The surface that the binder covered on its target, an IclR helix-turn-helix domain-containing protein from Actinomadura, ran from the polar end of a helix, across a largely hydrophobic patch of strands and loops, to the helices beyond. The binder was an antibody Fv with a heavy and a light chain, each numbered sequentially here. All structures and binding outcomes below came from computation, not experiment.

Target sequence: MASEKQSMVRSLQRGLQLMNAVGEQGPVHAKQLARHTGVPLATVYHLLRTLLHDRYVVRLGDGSYVLGPALHAAHGGSTRYAVAAMDAKRCEI

Starting antibody: VH: EVKLVESGGGLVKPGGSLKLSCTASGITLSKMFISWVRQIPEKRLEWVASISSDGSTSYPDSVKGRFTISRDNVRNILYLQMSSLRSEDTALYYCARLYQHQYWGQGTLVTVSS VL: DIVMTQAAFSNPVTLGTSASISCRSTKSLVSSNGLQFLYWYLQKPGQSPQLLIYQNYIRASGVPDRFSSSGSGTDFTLRISRVEAEDVGVYYCAQFYSRPYTFGGGTKLEIK

The predicted pose of the binder on its target:
């Protein structure tokens, strides 16, 4: 029996996938992100425009991307992106 | 719980070769941008090699052609193959992740001396 | 190459007072959206470098708020208020904006 998954907001899911990939692989170029995530390159650029605007990612001088300050500033809490930073701190406790 | 542990340092004569290893746990090196950074005691830190998640490598001119960064994705080990060693390559060599969620090993000492 | 320049020593400070450590770059580290790719590290004797500040403004986890960084473009200052004995060490600035990635020569913080 086939089951139908509940629909997710696809652009948000893909945006989160990109942020996870940038955090893991950065510095990373958009072409590499498309290859890693399976998101079409044109869609990667559109999503990166939004992430850049709100400073969740930043572009380096060679055109590659790393995480920006917005995730840290918005949250000291339990999101996967904040947890990676908190995990470094928690390793001492 | 991330650990980076360097090994393979030692004494080597000028013109010689040495291969450094960095064993990683708590992270998957094949998914990351990882670097070697060296430090002459009480002197500046110097970036010497990086490897990206897709296997692309980069080097500064000071070591290009003499040093090769590589990794074993199965064993989760980063390598630095050094050849044509010079006295100015004498340093403590760190493996490190330099961007978000930074991690540094404790370093392995390479001494190039006659 | 982007050259990062620091004085080798800070002015000696008394415990509990403020210290400032300067760093200059030969090229602007400011991105088009105003972010600054300047990093500060503390290295205590016998230890690996410890990240203090990244992207010029953000304290790393566990770094007390008495550490701050300011400046823009090519001139940056790390400020340490209420200096404590544990702050002794060598402070490095670094840029990871463009290759080759480069570090300053380090500034040793001295306590009177």
């Amino acid at each position: 029996m086939a089951s139908e998954k509940q629909s997710m907001v696809r652009s948000l899911q893909r945006g989160l996938q990109l942020m996870n990939a940038v955090g893991e692989q950065g510095p990373v170029h958009a072409k590499q992100l498309a290859r890693h995530t399976g998101v079409p390159l044109a869609t990667v650029y559109h999503l990166l425009r939004t992430l850049l605007h709100d400073r969740y990612v930043v572009r380096l001088g060679d055109g590659s991307y790393v995480l920006g300050p917005a995730l840290h500033a918005a949250h000291g809490g339990s999101t996967r992106y904040a947890v990676a930073a908190m995990d470094a701190k928690r390793c001492e406790i | 719980e991330v650990k980076l542990v360097e090994s393979g340092g030692g004494l080597v004569k000028p013109g010689g070769s040495l291969k450094l290893s960095c064993t990683a746990s708590g992270i998957t090196l094949s998914k990351m941008f990882i670097s070697w950074v060296r430090q002459i005691p009480e002197k500046r830190l110097e970036w010497v090699a990086s490897i990206s998640s897709d296997g692309s490598t980069s080097y500064p001119d000071s070591v290009k052609g003499r040093f090769t960064i590589s990794r074993d994705n199965v064993r989760n080990i980063l390598y630095l193959q050094m050849s044509s060693l010079r006295s100015e390559d004498t340093a403590l060599y760190y493996c490190a992740r330099l961007y978000q969620h930074q991690y540094w090993g404790q370093g392995t000492l390479v001494t190039v001396s006659s | 190459d982007i050259v990062m320049t620091q004085a080798a020593f800070s002015n000696p400070v008394t415990l509990g007072t403020s210290a400032s450590i300067s760093c200059r770059s030969t090229k602007s580290l400011v991105s088009s959206n105003g972010l600054q790719f300047l990093y500060w590290y503390l290295q205590k004797p016998g230890q690996s470098p410890q990240l203090l500040i990244y992207q010029n403004y953000i304290r790393a986890s566990g770094v007390p708020d008495r550490f701050s960084s300011s400046g823009s473009g090519t001139d940056f200052t790390l400020r340490i208020s209420r200096v404590e004995a544990e702050d002794v060490g060598v402070y490095y600035c670094a840029q990871f904006y463009s290759r080759p990635y480069t570090f300053g020569g380090g500034t040793k913080l001295e306590i009177k």

In the starting model, heavy K31, S53, D54 and R97 met the target's polar edge at G23, E24, Q25 and Q32. Heavy F33 and Y99 and light L35, F37 and Y97 lay over the patch formed by target P27, V58, L60, V66 and P69, while light R99 made a salt bridge with target D62. Each trial was compared with the parent sequence, meaning the best design up to that point.

In trial 1, a variant with heavy F33Y and light R59N was set against the parent sequence, and its predicted binding was indistinguishable. The tyrosine rested on target P27 as the phenylalanine had. Light 59, previously without a steady contact, only grazed target H72. Light Y57 and I58 gained contacts with target A84 and Y81, respectively, but these brought no net benefit, and neither substitution was kept.

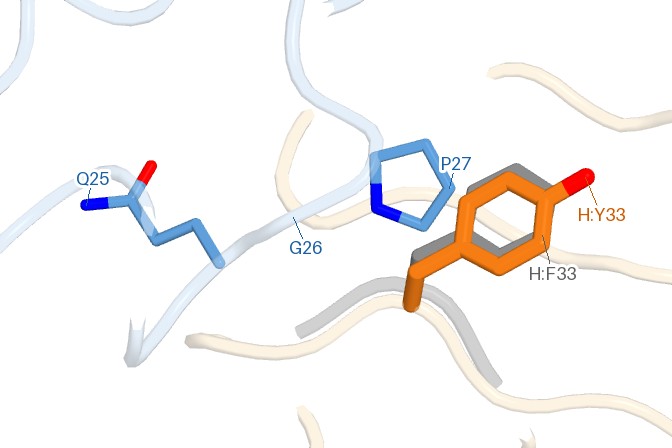
Heavy F33Y near target Q25, G26 and P27, with the old binder laid onto the new pose, the old side chain gray, the new one orange and the target residues blue. In every panel, a dashed line is a polar contact in that particular model; some don't hold up in repeat predictions, and the text doesn't count them.

Trial 2 combined heavy S53A with light F37K and F96I, and the predicted consequence for complex formation was a loss. Heavy S53 had hydrogen-bonded to target Q25, light F37 had covered target V58, L60 and V66, and light F96 had just reached that same leucine. The variant could not be placed reliably and was dropped. Putting a charged lysine against hydrophobic side chains was a plausible cost, though its effect was not isolated.

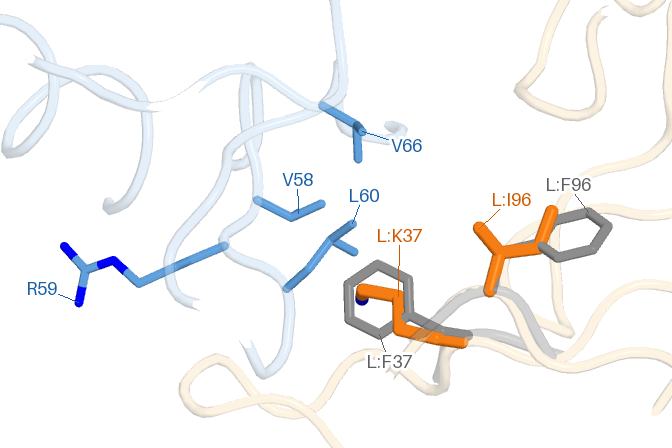
Light F37K and F96I, laid onto the earlier pose, with target V58, R59, L60 and V66.

After heavy K31Y, D54T and Y99M in trial 3, the antibody was predicted to hold the target more loosely than the parent sequence did. Heavy K31 had touched target E24, heavy D54 had hydrogen-bonded to target Q32, and heavy Y99 had lain against target P27 and V66. With all these sites altered and no dependable structure, the loss could not be assigned to any one substitution. The parent sequence stayed.

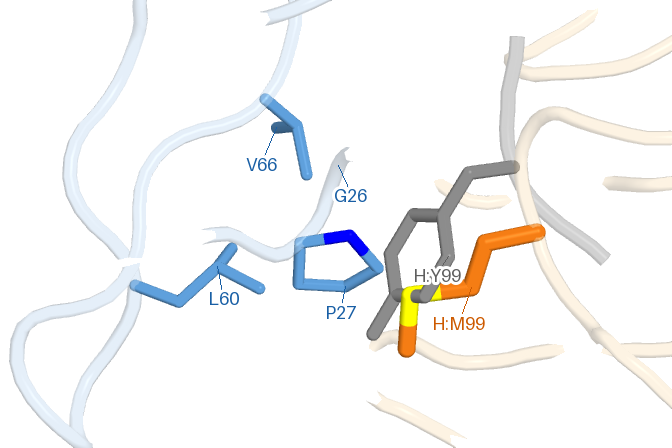
Heavy Y99M beside target G26, P27, L60 and V66.

Heavy F33Y, taken alone in trial 4, had no appreciable effect on computed binding and was not retained. The original ring had rested on target P27, a common pairing of aromatic and proline rings. This variant's pose was uncertain, but the result agreed with trial 1 in suggesting that an added hydroxyl mattered little here.

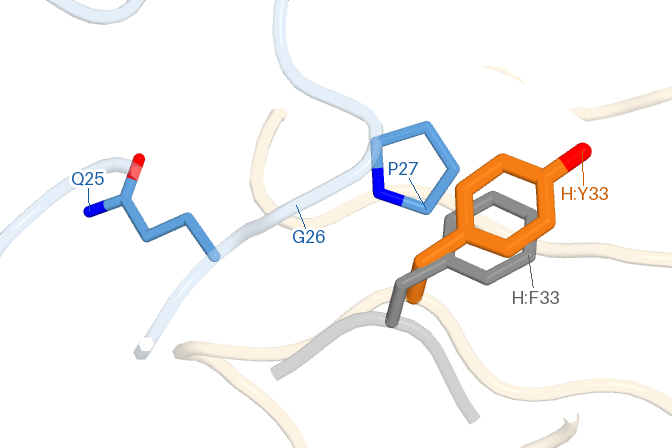
Heavy F33Y with target Q25, G26 and P27.

Introduced together in trial 5, heavy F33L and H101W and light Y97Q compromised the predicted affinity and were discarded. They removed the aromatic rings that had met target P27 on the heavy side and target L60 and G61 on the light side, and added bulk at heavy 101, which had lacked a steady contact. Lost ring packing could have explained the result, but no trustworthy pose was available to confirm it.

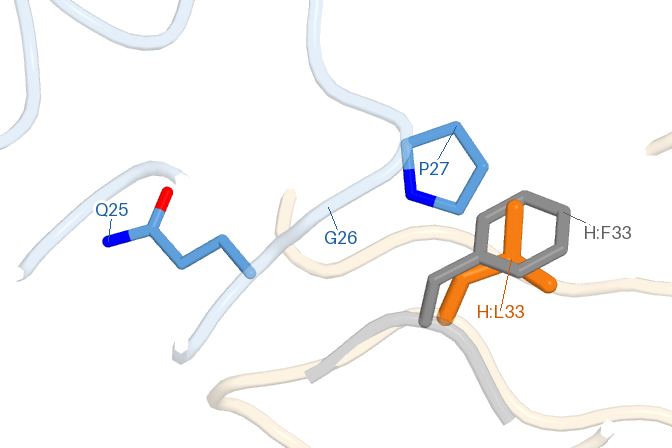
Heavy F33L next to target Q25, G26 and P27.

With light S61W in trial 6, the modelled antibody appeared to bind about as tightly as before, and the parent sequence stood. The serine had made no lasting contact with the target, and the tryptophan variant's placement was unresolved. A large side chain outside the established contacts apparently offered no advantage.

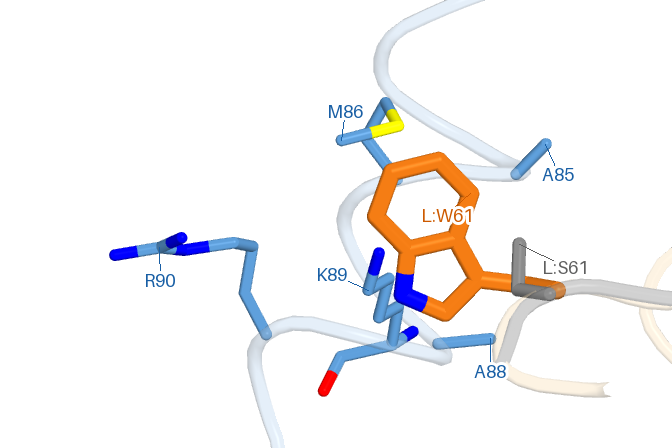
Light S61W, laid onto the earlier pose, with target A85, M86, A88, K89 and R90.

When the heavy Q100N variant was compared with the parent sequence in trial 7, its computed binding was much the same. The glutamine had packed against target L67, whereas the asparagine, one methylene shorter, hydrogen-bonded to that residue's backbone. One interaction seemed to have been traded for another of similar worth, and the glutamine remained.

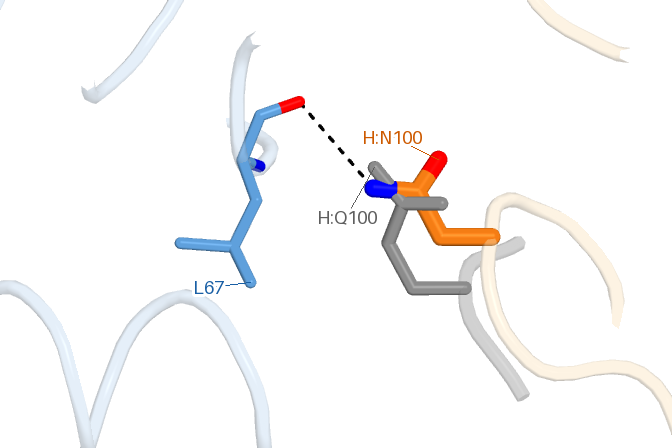
Heavy Q100N at target L67, with the old binder laid onto the new pose.

For heavy M32N and light Y97I, in trial 8, the modelled effect on complex formation was a loss, so both were left behind. Heavy M32 had only brushed target E24 and Q25. Light Y97 had covered target L60 and G61 and shared a backbone hydrogen bond with the glycine. A beta-branched isoleucine may have fitted that loop less well than a flat ring, although the second substitution and the lack of a reliable pose left this open.

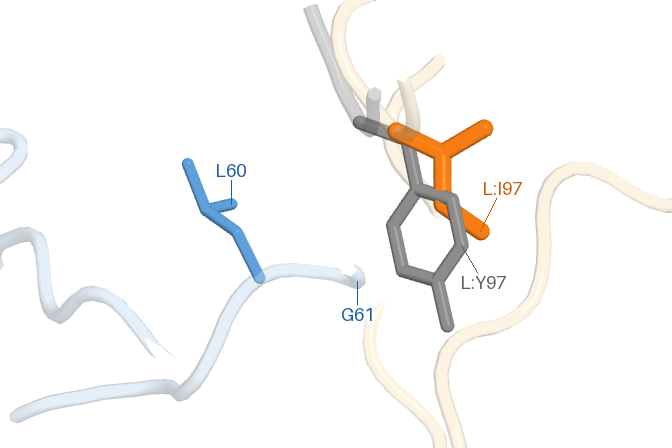
Light Y97I, laid onto the earlier pose, beside target L60 and G61.

After heavy S53A and R97K in trial 9, the antibody was expected to hold on about as tightly as the parent sequence, which stayed in place. Alanine lacked the hydroxyl that had bonded to target Q25, and lysine kept the charge of the arginine that had bonded to the backbone of target G23 and E24. The new contacts could not be established, but the pair appeared to be tolerated.

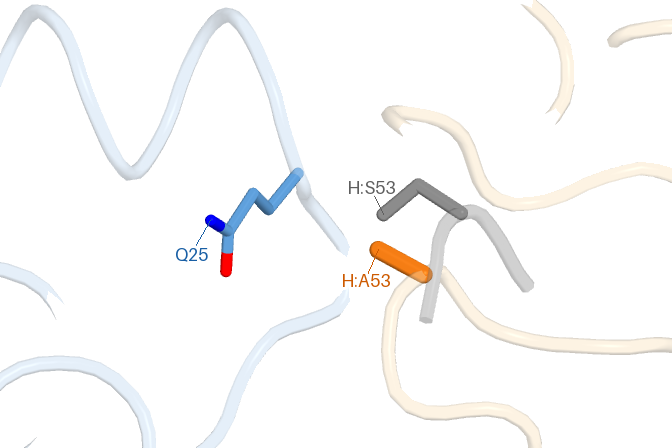
Heavy S53A beside target Q25.

In trial 10, heavy Y99F greatly improved predicted binding and was carried forward. The tyrosine in CDR-H3 had contacted target P27 and V66; the phenylalanine kept both and also reached target L60. Next door, heavy Q100 gained contact with target G23. Because the substitution came alone, the gain could be traced to removing a hydroxyl. A polar group is costly to bury without a partner, and the plain ring probably settled more comfortably into the hydrophobic patch.

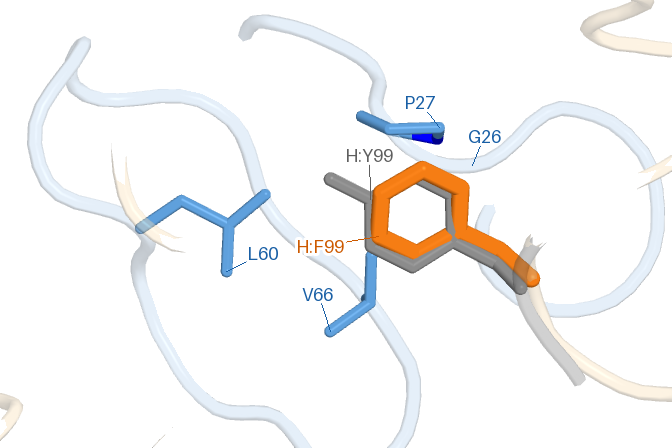
Heavy Y99F among target G26, P27, L60 and V66, with the old binder laid onto the new pose.

Brought into this new parent sequence in trial 11, light S31H, Y57H and F96W lowered the computed affinity and were not kept. Light H31 formed a hydrogen bond to the backbone of target R59, which the serine had only skimmed, and light 96 remained marginal at target L60. However, light 57 lost its contact with target A85 and the pose shifted. Heavy Q100 left target G23, and light N33 lost a hydrogen bond to the backbone of target L52. These losses seemingly outweighed the new bond.

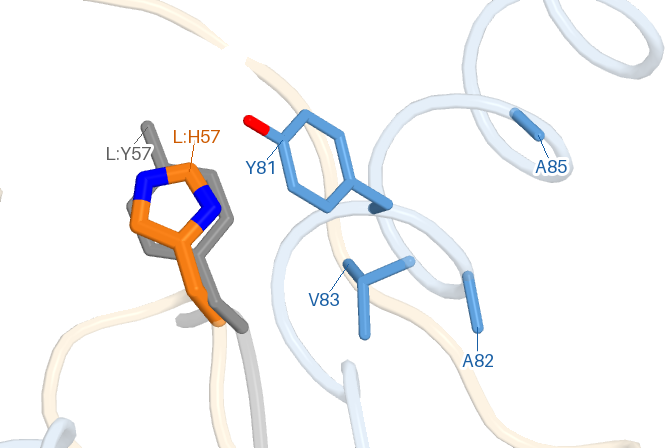
Light Y57H with target Y81, A82, V83 and A85.

With heavy F33Y and D54S and light L35V in trial 12, the antibody was predicted to bind far more tightly, and it became the parent sequence. Light V35 kept the leucine's contacts with target V58 and P69 and added target R55 and Y81, perhaps because the shorter side chain let the surfaces approach. Heavy S54 preserved the hydrogen bond to target Q32 but gave up a salt bridge that the aspartate had made with target R35. Heavy Y33 stayed on target P27. Its earlier neutrality pointed toward the other two substitutions, but their shares could not be separated.

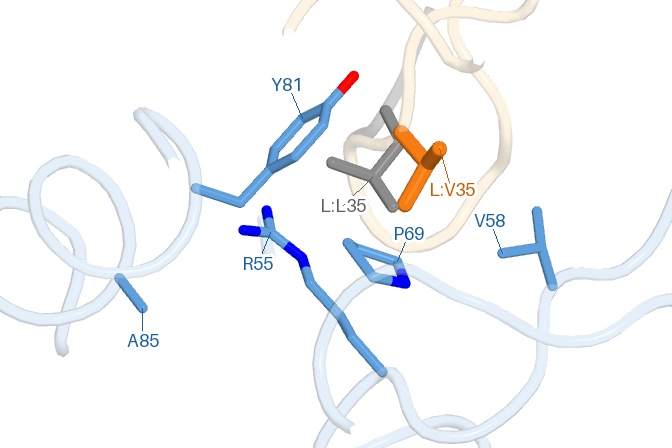
Light L35V among target R55, V58, P69, Y81 and A85.

Trial 13 set heavy K31R against the parent sequence, and the two were comparable in predicted binding. The arginine kept the lysine's packing against target E24 and added a salt bridge to it. Ion pairs at the edge of an interface compete with water, which may have been why this one brought no clear return. The lysine was retained.

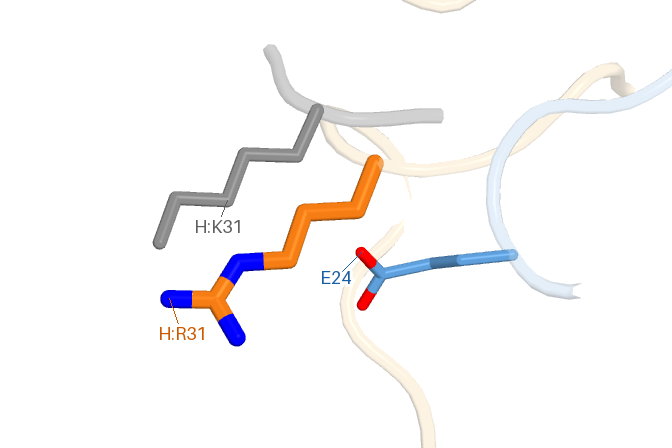
Heavy K31R beside target E24.

Light S32T and F37W came together in trial 14, and their computed consequence was a large loss of binding. Light S32 had scarcely reached target R59, while light F37 had sat on target V58, L60 and V66. No reliable pose emerged, and the variant was dropped. Crowding by the larger indole ring was a reasonable explanation, though a contribution from the threonine could not be excluded.

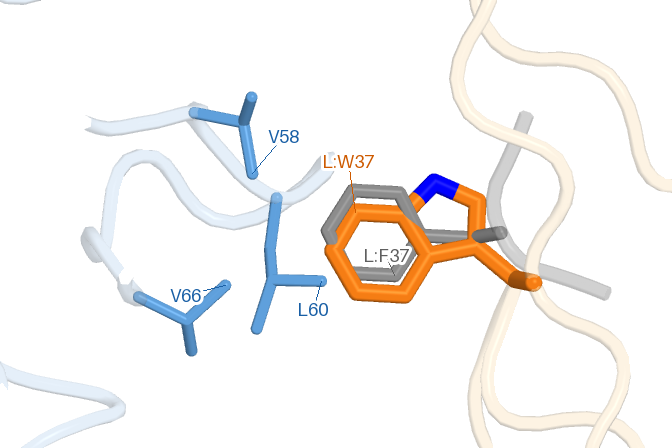
Light F37W with target V58, L60 and V66.

After heavy Q100I and light N56Y in trial 15, the modelled grip on the target was looser, and the parent sequence was unchanged. The isoleucine kept the glutamine's contact with target L67 but not with target G23, and the pose moved. Light 56 had no steady contact as either residue. A branched, nonpolar side chain at heavy 100 may have suited the nearby target backbone less well than an amide, although the tyrosine could have acted indirectly.

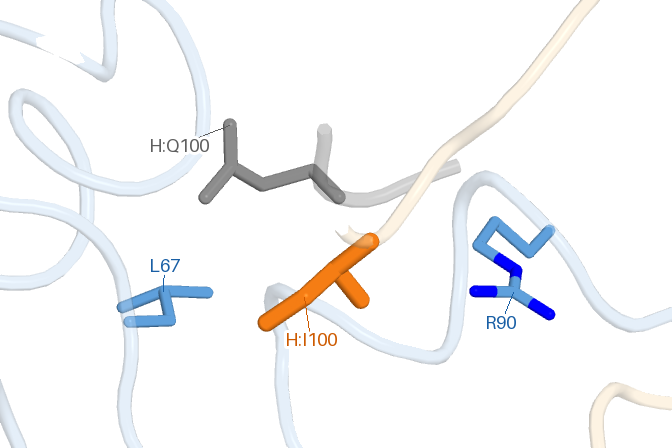
Heavy Q100I with target L67 and R90, the old binder laid onto the new pose.

In trial 16, light Y57T left predicted binding essentially unchanged and was not adopted. The tyrosine had leaned on target R80 and Y81, whereas the threonine made only a glancing contact with target P69. The ring's partners had varied from one model to another, which suggested that its packing contributed little.

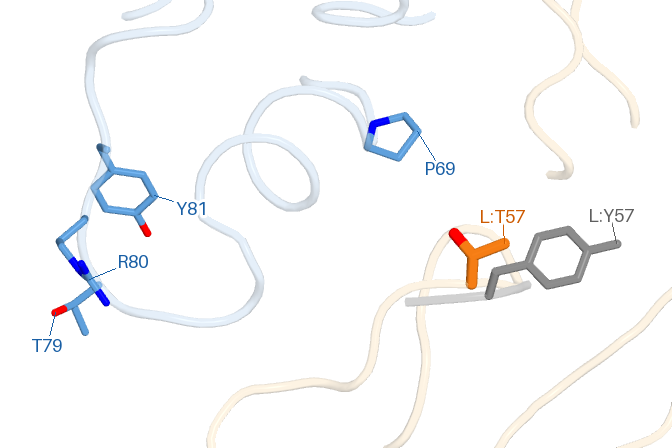
Light Y57T near target P69, T79, R80 and Y81.

Introduced in trial 17, heavy S53A and light F37M improved the predicted affinity, and both entered the parent sequence. The local contacts did not explain this: the alanine still touched target Q25 but lost the hydrogen bond, and the methionine kept target V58 but not L60 or V66. Elsewhere, heavy Y33 gained target G26 and heavy Q100 hydrogen-bonded to the backbone of target L67, while light Y97 lost its packing against target G61. The flexible methionine may have let neighbouring loops settle, but neither substitution was tested alone.

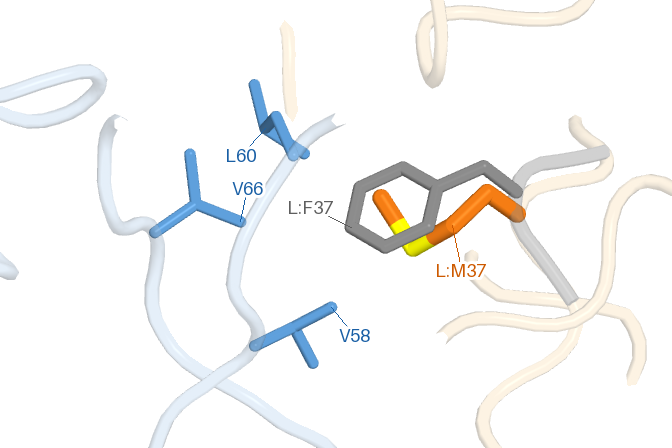
Light F37M beside target V58, L60 and V66.

With light M37L in trial 18, the modelled antibody appeared to bind about as tightly, so the methionine stayed. The leucine touched target L60 instead of V58, and light Y97 moved its packing from target L60 to G61. Heavy Q100 lost its hydrogen bond to target L67, and light Q55 its contact with target G68. The patch seemed able to accommodate either medium-sized hydrophobic residue by rearranging its contacts.

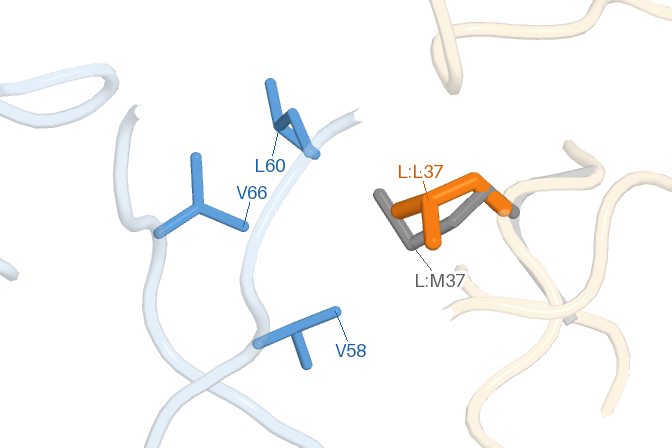
Light M37L beside target V58, L60 and V66.

The best design overall came from trial 17 and carried heavy F33Y, S53A, D54S and Y99F with light L35V and F37M. It was predicted to bind far better than the starting antibody, and its interface was modelled with confidence.

Final antibody: VH: EVKLVESGGGLVKPGGSLKLSCTASGITLSKMYISWVRQIPEKRLEWVASISASGSTSYPDSVKGRFTISRDNVRNILYLQMSSLRSEDTALYYCARLFQHQYWGQGTLVTVSS VL: DIVMTQAAFSNPVTLGTSASISCRSTKSLVSSNGVQMLYWYLQKPGQSPQLLIYQNYIRASGVPDRFSSSGSGTDFTLRISRVEAEDVGVYYCAQFYSRPYTFGGGTKLEIK

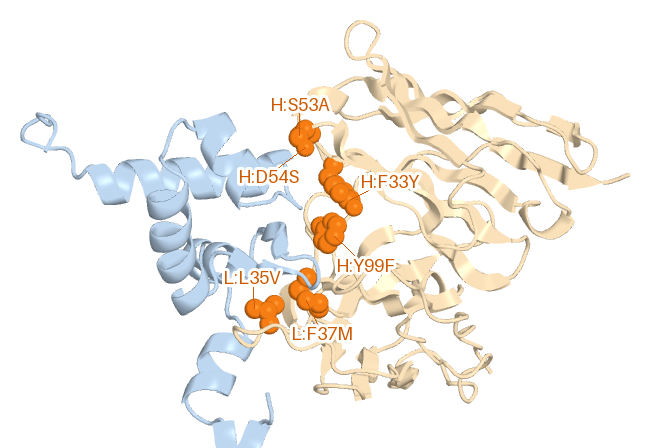
The whole final complex, with the target pale blue, the antibody pale orange and the side chains that differ from the start as orange spheres.

Against this target, the predictions favored nonpolar side chains of suitable size over the hydrophobic patch. The clearest preference was for phenylalanine over tyrosine at heavy 99, facing target P27, L60 and V66. Less direct evidence supported a compact valine at light 35, near target V58 and P69, and methionine or leucine at light 37. Either phenylalanine or tyrosine served at heavy 33 against target P27, and tyrosine was best left at light 97 beside target L60 and G61.

Around that core, the favored design hydrogen-bonded to the target's backbone through heavy R97 and Q100 and light N33 and Q55, and paired light R99 with target D62, although those light positions were never varied. Small residues sufficed at heavy 53 and 54, opposite target Q25 and Q32. The substitutions to avoid, judging from variants that also carried other changes, were lysine or tryptophan at light 37, glutamine or isoleucine at light 97, and isoleucine at heavy 100. An extra salt bridge at heavy 31 or extra bulk at light 61 added little to predicted binding, which seemed to depend more on how well the central side chains fitted.